The target is the DUF3658 domain-containing protein from Paraburkholderia domus, and the chain shown may be one domain of it. The binder is a nanobody, which meets its target through three loops, CDR1, CDR2 and CDR3. All structures and outcomes here are computed, and no binding has been tested in the laboratory. Residues are numbered sequentially along each chain as shown, not by an antibody scheme.

Target sequence: MKKDLEGNRSSARSFALTPSQQGIVDKLDEPALREIDAAILKNVSQDWRKVAMVVGLAMLELKNRVRGIPDVFYSQRVTVLAEQGSIEASGDLMQMQQCEVRLRSRQ

Starting nanobody: EVQLVESGGGLVQAGGSLGLSCSASGLTSSIYAMGWYRQAPGKQREFVARIYKNGIINYADTVKGRFTISRDNAKNTVYLQMNSLKPEDTAVYYCSSRTRSLKEYWGQGTLVTVSS

Backbone model:
């Protein structure tokens, strides 16, 4: 096993893309990333909601416009949105079926 | 693959300032965010600051108002201006980069020592 792969696999399965999926993701342009983020945010509410539900609804919305993007990548976008402060997260973001998100209160 | 090289670390007196830089090379088109983490002796590595490709910036609460992250997109270089330094800022500072799929690459680190 290569040393760099071990260093990058802290919670491997829920955050890992296959090489083919990685190729698709690497080719996404900024408008496509914004569409994915927008679809995620559309399905986050003031009430706590499972990340898996938010991801599933976002993927359903985009199935004909942004194709071939796996649910793991959507969950990675949820992680970015939480880090950036757009949404709140409760629980382990790597555990999509258990972690919950909601909209941040405005200040 | 992205390679990161930090520079600018050193010894500085409390209340002083220090600027760090980090240059990225290799597959730099894959970079979605760049940032800084730090690790004091015996402690876990902690987040300091991050700047995303879309311009969003995040800071750890402990450095807000004192540190400023900035980026030169043309040179794939990120900077950390550290002002009002305190002894508790003493740490090895690591540059990081992230792809859009959250793969992370790390520099070797640069030591910042803040004497009281």
């Amino acid at each position: 096993m290569k040393k760099d792969l071990e260093g990058n696999r802290s919670s491997a399965r829920s955050f890992a893309l296959t090489p083919s999926q990685q190729g698709i993701v690497d080719k996404l342009d900024e408008p496509a990333l914004r569409e994915i983020d927008a679809a995620i945010l559309k399905n986050v509410s003031q009430d706590w909601r499972k990340v898996a539900m938010v991801v599933g609804l976002a993927m359903l919305e985009l199935k004909n416009r942004v194709r071939g993007i796996p649910d793991v990548f959507y969950s990675q976008r949820v992680t970015v949105l939480a880090e950036q402060g757009s949404i709140e997260a409760s629980g382990d973001l790597m555990q999509m079926q258990q972690c919950e998100v909601r909209l941040r209160s405005r200040q | 693959e992205v390679q990161l090289v930090e520079s600018g670390g050193g010894l500085v007196q409390a209340g002083g300032s220090l600027g760090l830089s980090c240059s990225a090379s290799g597959l730099t088109s894959s970079i979605y965010a760049m940032g800084w983490y730090r690790q004091a002796p015996g402690k876990q590595r902690e987040f300091v600051a991050r700047i995303y490709k879309n311009g969003i910036i995040n800071y750890a609460d402990t450095v807000k108002g004192r540190f400023t992250i900035s980026r030169d997109n043309a040179k794939n270089t990120v900077y950390l201006q550290m002002n009002s330094l305190k002894p508790e800022d003493t740490a090895v500072y690591y540059c990081s980069s992230r792809t859009r799929s959250l793969k992370e690459y790390w520099g070797q680190g640069t030591l910042v020592t803040v004497s009281s």

Q: How does the starting design sit on the target?

A: It is modelled against a mostly helical surface. In CDR1, Y32 lies against target L33 and R77 and hydrogen-bonds to R77. In CDR2, R50 forms a salt bridge with target E83, Y52 rests on V80 and Q84 and hydrogen-bonds to E83, and I56 and N58 cover Q84. In CDR3, R98 also pairs with E83. The side chain of R100 bonds to the target backbone at V25 and L28 while lying against V25 and F73. S101 touches L17 and bonds to Q22 and, through its own backbone, to Q76. L102 sits on F15, Q76 and T79.

Q: The first round makes R100Q/S101N/E104I, all in CDR3. R100 and S101 hold the contacts just described, while E104 has no lasting contact with the target. What happens?

A: The variant is far inferior by the score, and the working design stays as it is. The model gives no binding pose it can trust, so there are no new contacts to read. Glutamine is shorter than arginine and uncharged, so it may not replace R100's reach, but three mutations arrive together and none can be blamed alone.

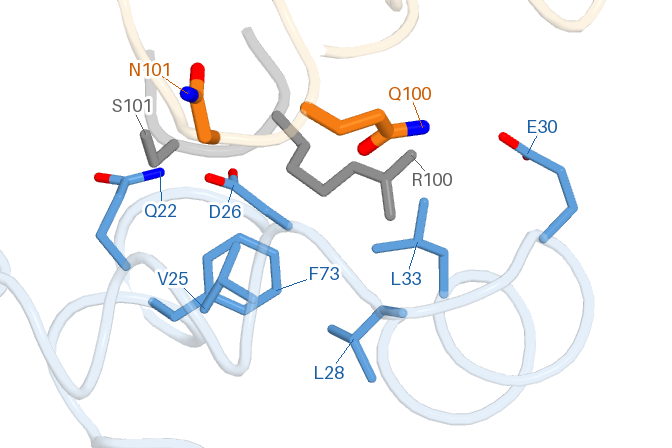
R100Q and S101N, with old side chains gray, new ones orange and target residues Q22, V25, D26, L28, E30, L33 and F73 blue; the variant is laid onto the earlier design's pose. Only one of the repeated predictions is pictured each time, with dashes for its possible hydrogen bonds; the text goes by what most predictions agree on, which may be fewer bonds.

Q: The next round tries R50K/E104N. In CDR2, R50 pairs with target E83; E104, in CDR3, has no steady partner. Can lysine stand in for arginine?

A: By the score this pair is far inferior, and the working design is kept. Again the predicted pose is unreliable. Lysine carries the same positive charge, so charge alone does not account for the drop, and E104N may share in it.

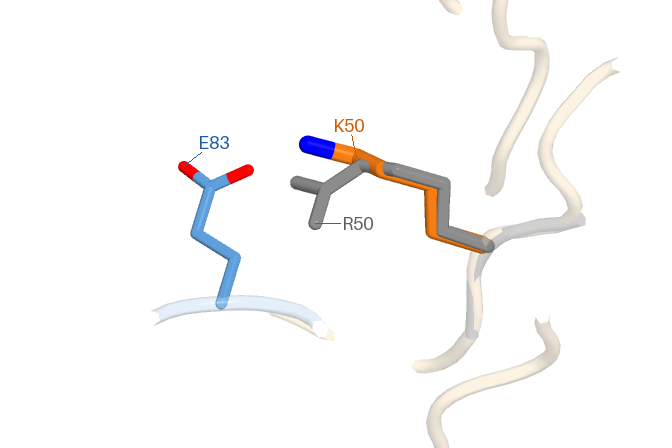
R50K beside target E83, with the variant laid onto the earlier design's pose.

Q: Now Y32N/R98S. Y32 lies against target L33 and R77 and bonds to R77, while R98 holds a salt bridge with E83. What follows when both are replaced by smaller polar residues?

A: The result is superior by the score, and N32 and S98 are carried forward. N32 only grazes target R77, V80 and Q84, and S98 has no steady contact. R50 loses its salt bridge with E83, and Y52 now leans on E83 instead of V80, without its hydrogen bond. In return, S30 bonds to D26 and K53 forms a salt bridge with E30. That new pairing of opposite charges may help offset the losses, though the two mutations cannot be separated.

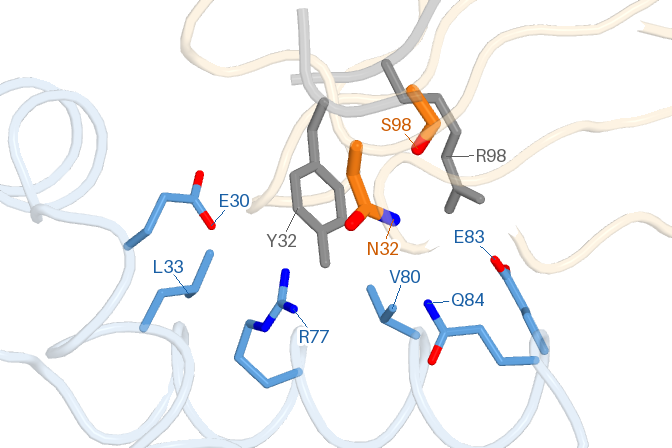
Y32N and R98S, with target residues E30, L33, R77, V80, E83 and Q84.

Q: I56T/S101K/K103E comes next. I56 rests on target Q84, S101 bonds to Q22 and lies against F73, and K103 just brushes Q22. How does the trio fare?

A: It is inferior by the score, so the working design does not change. The binder adopts a different pose, in which T56 bonds to target Q98, K101 lies against E88 and R104, and E103 touches nothing steadily. K101 and R104 are both positive, so their closeness probably works against the new arrangement.

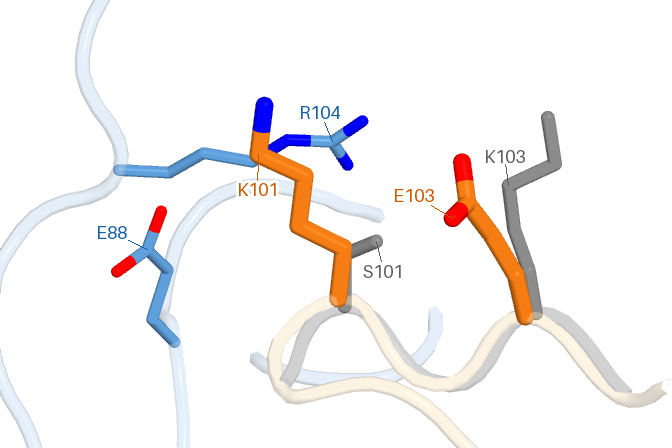
S101K and K103E near target E88 and R104, with the old binder laid onto the new pose.

Q: What of S29H/N58D? S29, in CDR1, has no steady contact, and N58, in CDR2, lightly touches target E83.

A: This round is far inferior by the score, and the working design holds. No dependable pose emerges. Aspartate would bring a second negative charge near E83, which may repel it, but S29H could contribute as well.

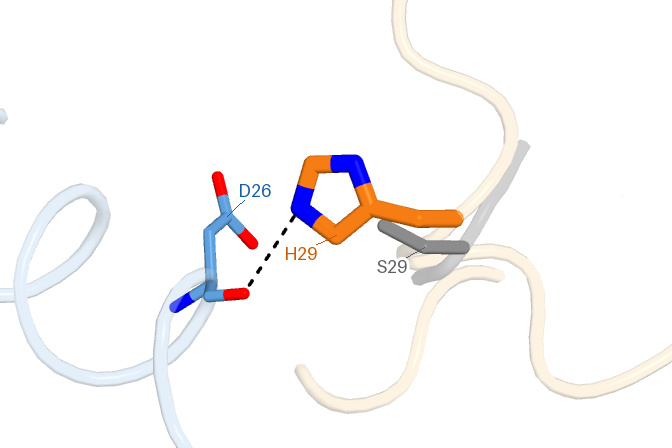
S29H, with target residue D26.

Q: L27M/N32A changes two CDR1 positions. L27 rests on target D26, and N32 grazes R77, V80 and Q84. Does the loop tolerate it?

A: The score makes it far inferior, and both original residues stay. The model is unsure where this binder sits. The contacts at stake are modest and do not explain so large a drop.

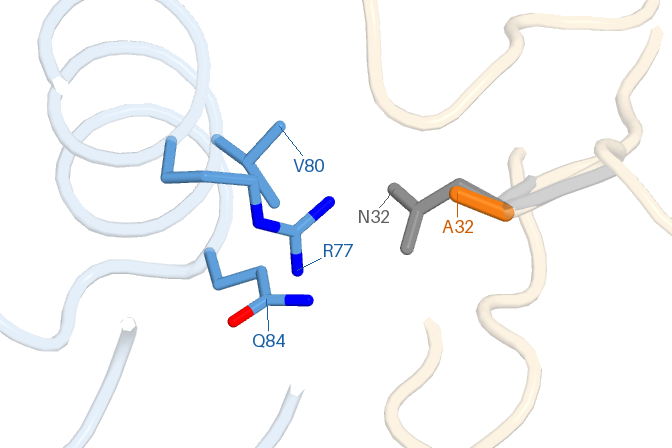
N32A, with target residues R77, V80 and Q84 and the variant laid onto the earlier design's pose.

Q: N32D/R100Y/S101M reaches into two loops. N32 grazes target R77, V80 and Q84. The R100 side chain bonds to the backbone of V25, D26 and L28, pairs with E30 and lies against L33 and F73, while its own backbone bonds to R77. S101 bonds to Q22 and touches F73. What does the trio do?

A: Together they are far inferior by the score, and none is kept. The model offers no pose worth trusting. Methionine is bulkier than serine and has no hydroxyl, so it may forfeit the bond to Q22, but this round cannot say which mutation matters most.

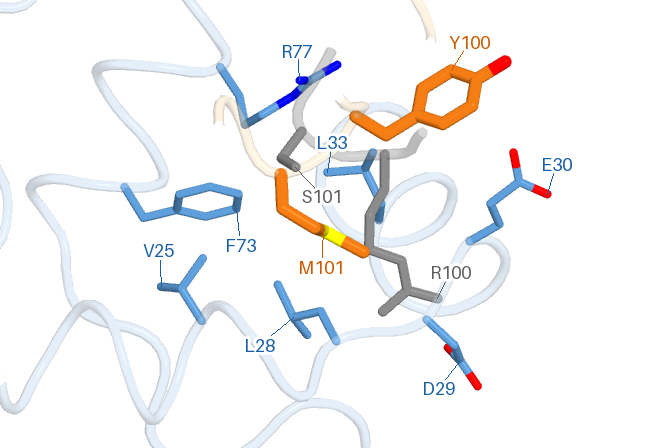
R100Y and S101M, with target residues V25, L28, D29, E30, L33, F73 and R77.

Q: Then N32D is tried by itself. What does aspartate do where asparagine only grazes target R77, V80 and Q84?

A: The single mutation is superior by the score, and D32 joins the working design. Its own light contacts look the same. Elsewhere, Y52 regains its bond to target E83 but no longer leans on it, E104 pairs with R9, and R50 comes near R9, a like charge. S30 loses its bond to D26. A negative charge close to positive R77 is a plausible reason for the gain.

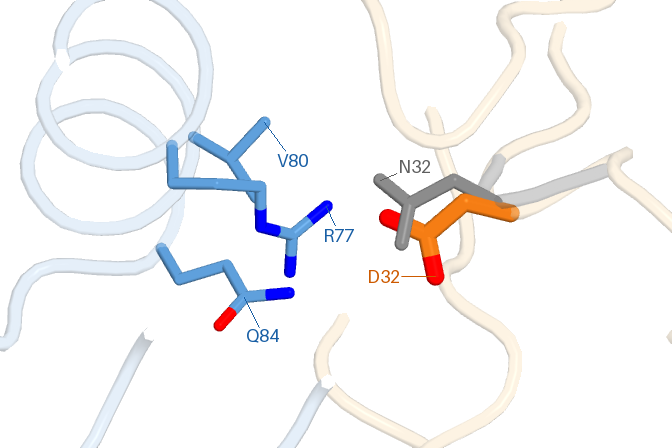
N32D, with target residues R77, V80 and Q84 and the old binder laid onto the new pose.

Q: K103P is another single mutation, in CDR3. K103 has no steady target contact at this stage. Does its identity matter?

A: Proline here is far inferior by the score, so K103 remains. The predicted pose loses its reliability. As no contact is given up, the cause may lie in the loop itself, since proline restricts the backbone.

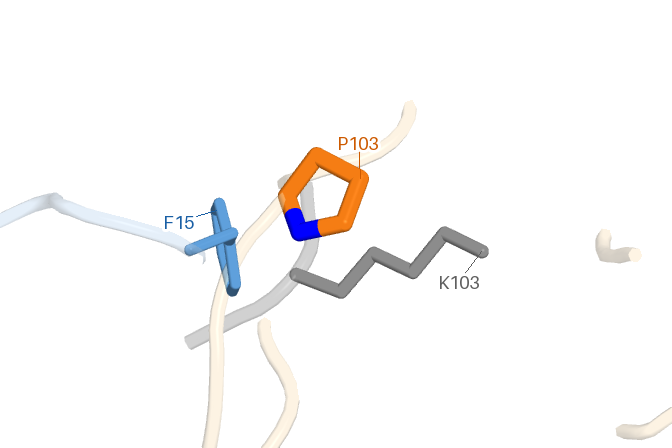
K103P, with target residue F15 and the variant laid onto the earlier design's pose.

Q: Y52F/R100F places two phenylalanines. Y52 bonds to target E83 and rests on Q84. R100 bonds through its side chain to the backbone of V25 and L28, pairs with E30, touches L33 and F73, and bonds through its own backbone to R77. Are plain rings enough?

A: The pair is inferior by the score, and the working design stands. The pose shifts: F52 rests on target V80, E83 and Q84, F100 keeps only the backbone bond to R77, and E104 loses R9. Phenylalanine lacks tyrosine's hydroxyl, so the lost bond from position 52 to E83 is one likely cost.

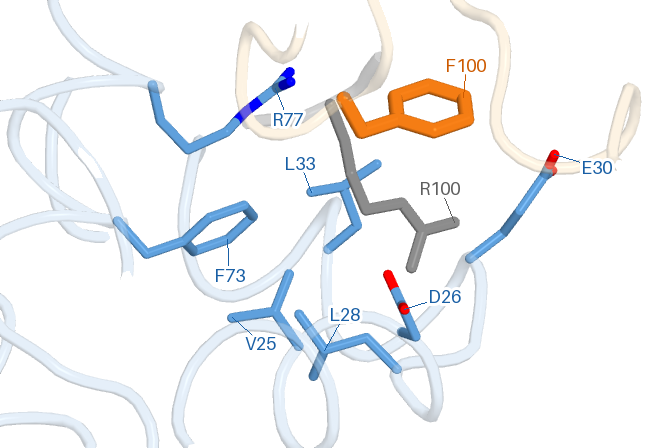
R100F, with target residues V25, D26, L28, E30, L33, F73 and R77.

Q: S98R/T99P/R100Y rewrites three neighbours in CDR3. S98 and T99 have no steady contact, while R100 holds the same web of contacts as in the previous round. How does this stretch perform?

A: It is superior by the score, and all three mutations are carried forward. The pose shifts. R98 pairs with target E83, P99 brushes Q22 and D26, and Y100 lies against L28, L33 and F73 while keeping its backbone bond to R77. R50 also pairs with E83, S29 rests on D26, and L102 gains a backbone bond to Q76, though E104 loses R9 and L102 leaves V80. Opposite charges at R98 and E83 probably help, but the credit belongs to the trio.

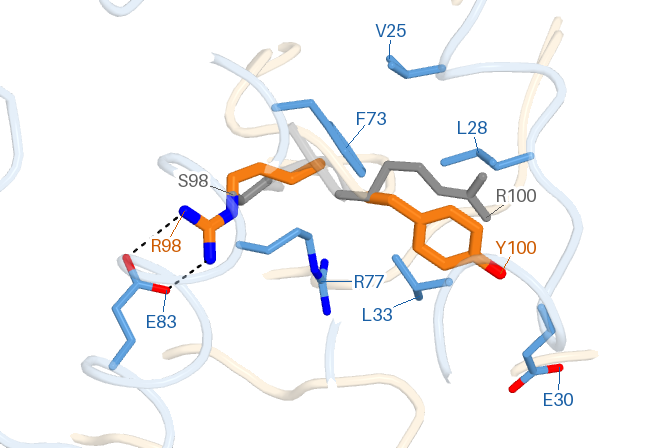
S98R and R100Y, with target residues V25, L28, E30, L33, F73, R77 and E83.

Q: D32S/Y52P follows. D32 now forms a salt bridge with target R77, and Y52 rests on V80 and Q84 and bonds to E83. Can both be replaced?

A: The double mutant is far inferior by the score, and D32 and Y52 stay. No trustworthy pose is found. Serine has no charge to pair with R77, and proline has neither ring nor hydroxyl to serve E83, so either loss may contribute.

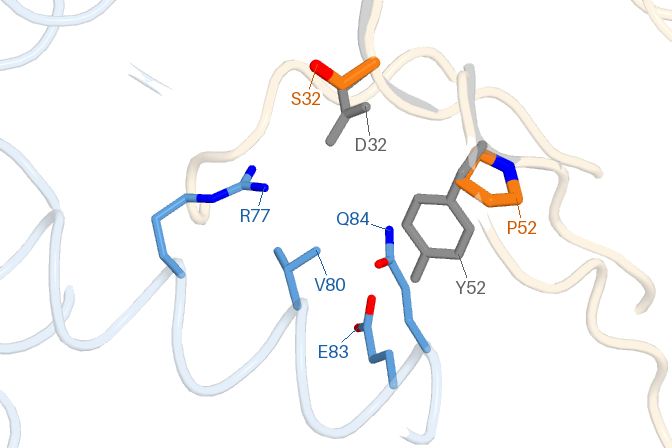
D32S and Y52P, with target residues R77, V80, E83 and Q84 and the variant laid onto the earlier design's pose.

Q: What about K53H/I56L/Y100L? K53 lightly touches target E30, I56 rests on Q84, and Y100 lies against L28, L33 and F73 with a backbone bond to R77.

A: By the score the trio is far inferior, and the working design is unchanged. In a shifted pose, H53 bonds to target E30 and touches L33, L56 still covers Q84, and L100 reaches V25, L28, L33 and F73 but loses the bond to R77. S101 leaves F73, and L102 gives up T79 and its bond to Q76. Those losses may matter, yet the contacts do not fully explain so large a drop.

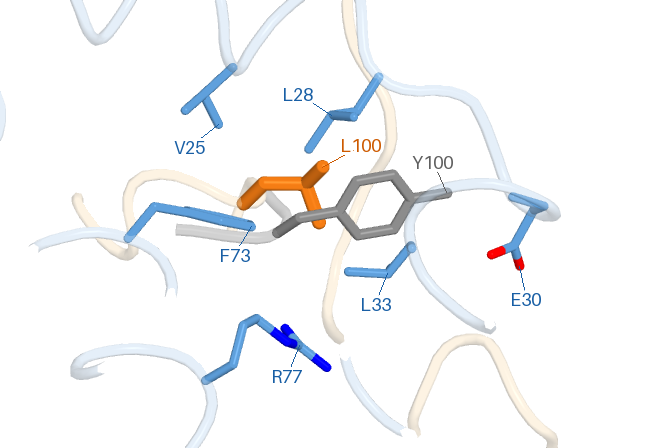
Y100L, with target residues V25, L28, E30, L33, F73 and R77.

Q: K53S isolates position 53, where lysine lightly touches target E30. Is the lysine needed?

A: Serine is inferior by the score, and K53 is retained. S53 still only touches E30, but Y100 loses its backbone bond to R77, L102 loses its own to Q76, and S101 moves from F73 to Q22. Serine removes a positive charge near negative E30, which may be the root of the decline.

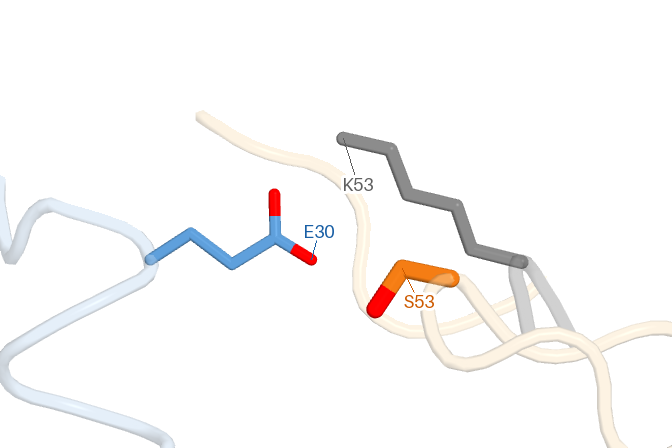
K53S beside target E30.

Q: S29G/R98Q trims CDR1 and neutralizes a CDR3 arginine. S29 rests on target D26, and R98 pairs with E83. What is the effect?

A: The round comes out inferior by the score, and both residues stay. G29 merely skims D26, and Q98 has no steady contact. Neutral glutamine cannot form a salt bridge with E83, a likely part of the loss, though S29G may add to it.

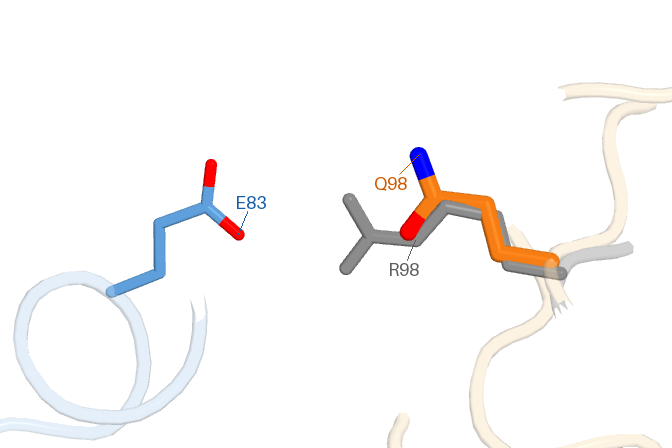
R98Q beside target E83.

Q: T28R adds a positive charge in CDR1, where T28 lightly touches target D26. Does the charge help?

A: It is level by the score, so the working design keeps T28. R28 touches D26 as lightly as threonine does, which fits the lack of change.

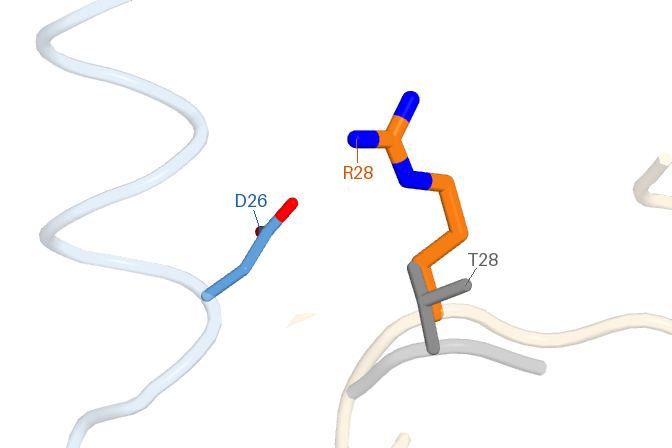
T28R beside target D26.

Q: N54F/K103R pairs a CDR2 mutation with a CDR3 one. N54 skims target Q84, and K103 now rests on Q22. Is either swap useful?

A: Together they are inferior by the score, and neither is adopted. F54 lies against target E30, while R103 stays on Q22. A greasy ring against a charged glutamate is a poor match and may explain the loss.

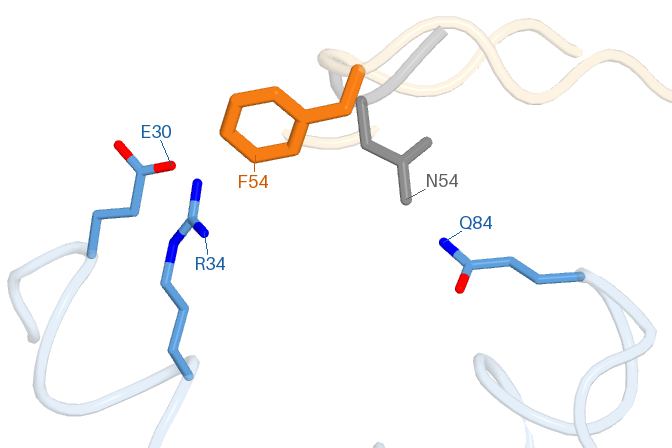
N54F, with target residues E30, R34 and Q84.

Q: T28I/I56T/K103R touches all three loops. T28 skims target D26, I56 rests on Q84, and K103 covers Q22. How does it score?

A: It is far inferior by the score, and the working design stands. I28 has no steady contact, the T56 side chain bonds to the backbone of target Q84, and R103 remains on Q22. The pose shifts, S29 leaves D26, and R50 loses its salt bridge with E83, which may account for part of the drop.

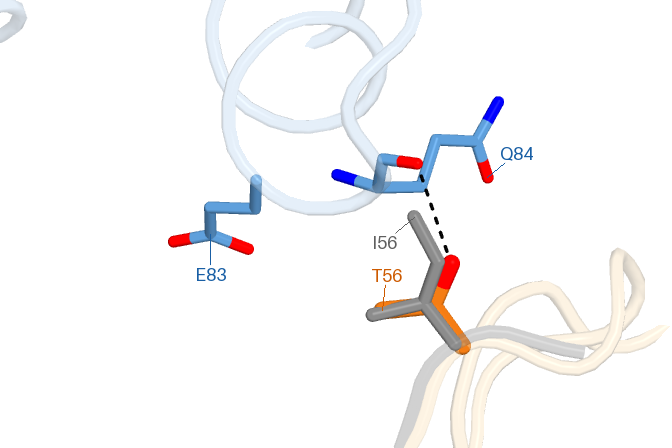
I56T, with target residues E83 and Q84 and the old binder laid onto the new pose.

Q: Which design is best overall?

A: It is the one carrying S98R/T99P/R100Y on top of D32. Position 98 has returned to its original arginine, so the net changes from the start are Y32D, T99P and R100Y. It is far superior to the start by the score, and its predicted interface is confident.

Final nanobody: EVQLVESGGGLVQAGGSLGLSCSASGLTSSIDAMGWYRQAPGKQREFVARIYKNGIINYADTVKGRFTISRDNAKNTVYLQMNSLKPEDTAVYYCSSRPYSLKEYWGQGTLVTVSS

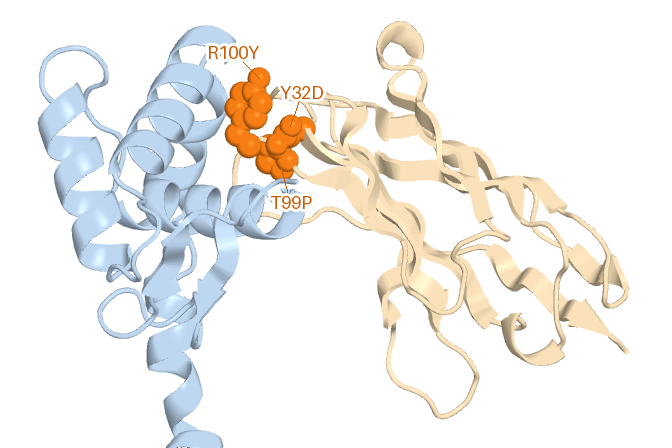
The whole final complex, with the target pale blue, the binder pale orange and the side chains that differ from the start shown as orange spheres.

Q: What does this target want from a binder?

A: The predictions favor charges that answer the target's own. Aspartate at 32 faces R77, and its gain over asparagine is seen in isolation. Arginines at 50 and 98 face E83, though the evidence at 98 is mixed, because R98S was also part of a superior round. Lysine at 53, near E30, is better than serine in a clean test.

Tyrosine is favored at 52, where it can both cover V80 and Q84 and bond to E83; phenylalanine and proline both did worse, each in company. At 100, tyrosine suits the greasy patch of L28, L33 and F73, but only alongside the right neighbours, since it also appeared in a failed trio. Serine at 101 is small and polar beside Q22 and F73, and asparagine, lysine and methionine all came in inferior rounds. Isoleucine at 56 and leucine at 102 cover Q84 and the F15, Q76 and T79 patch; leucine 102 was never varied.

The predictions advise against proline at 103, the clearest single failure. With less certainty, because other mutations came along, they also disfavor aspartate at 58 near E83, phenylalanine at 54 and threonine at 56. Position 28 looks tolerant of arginine, with nothing gained.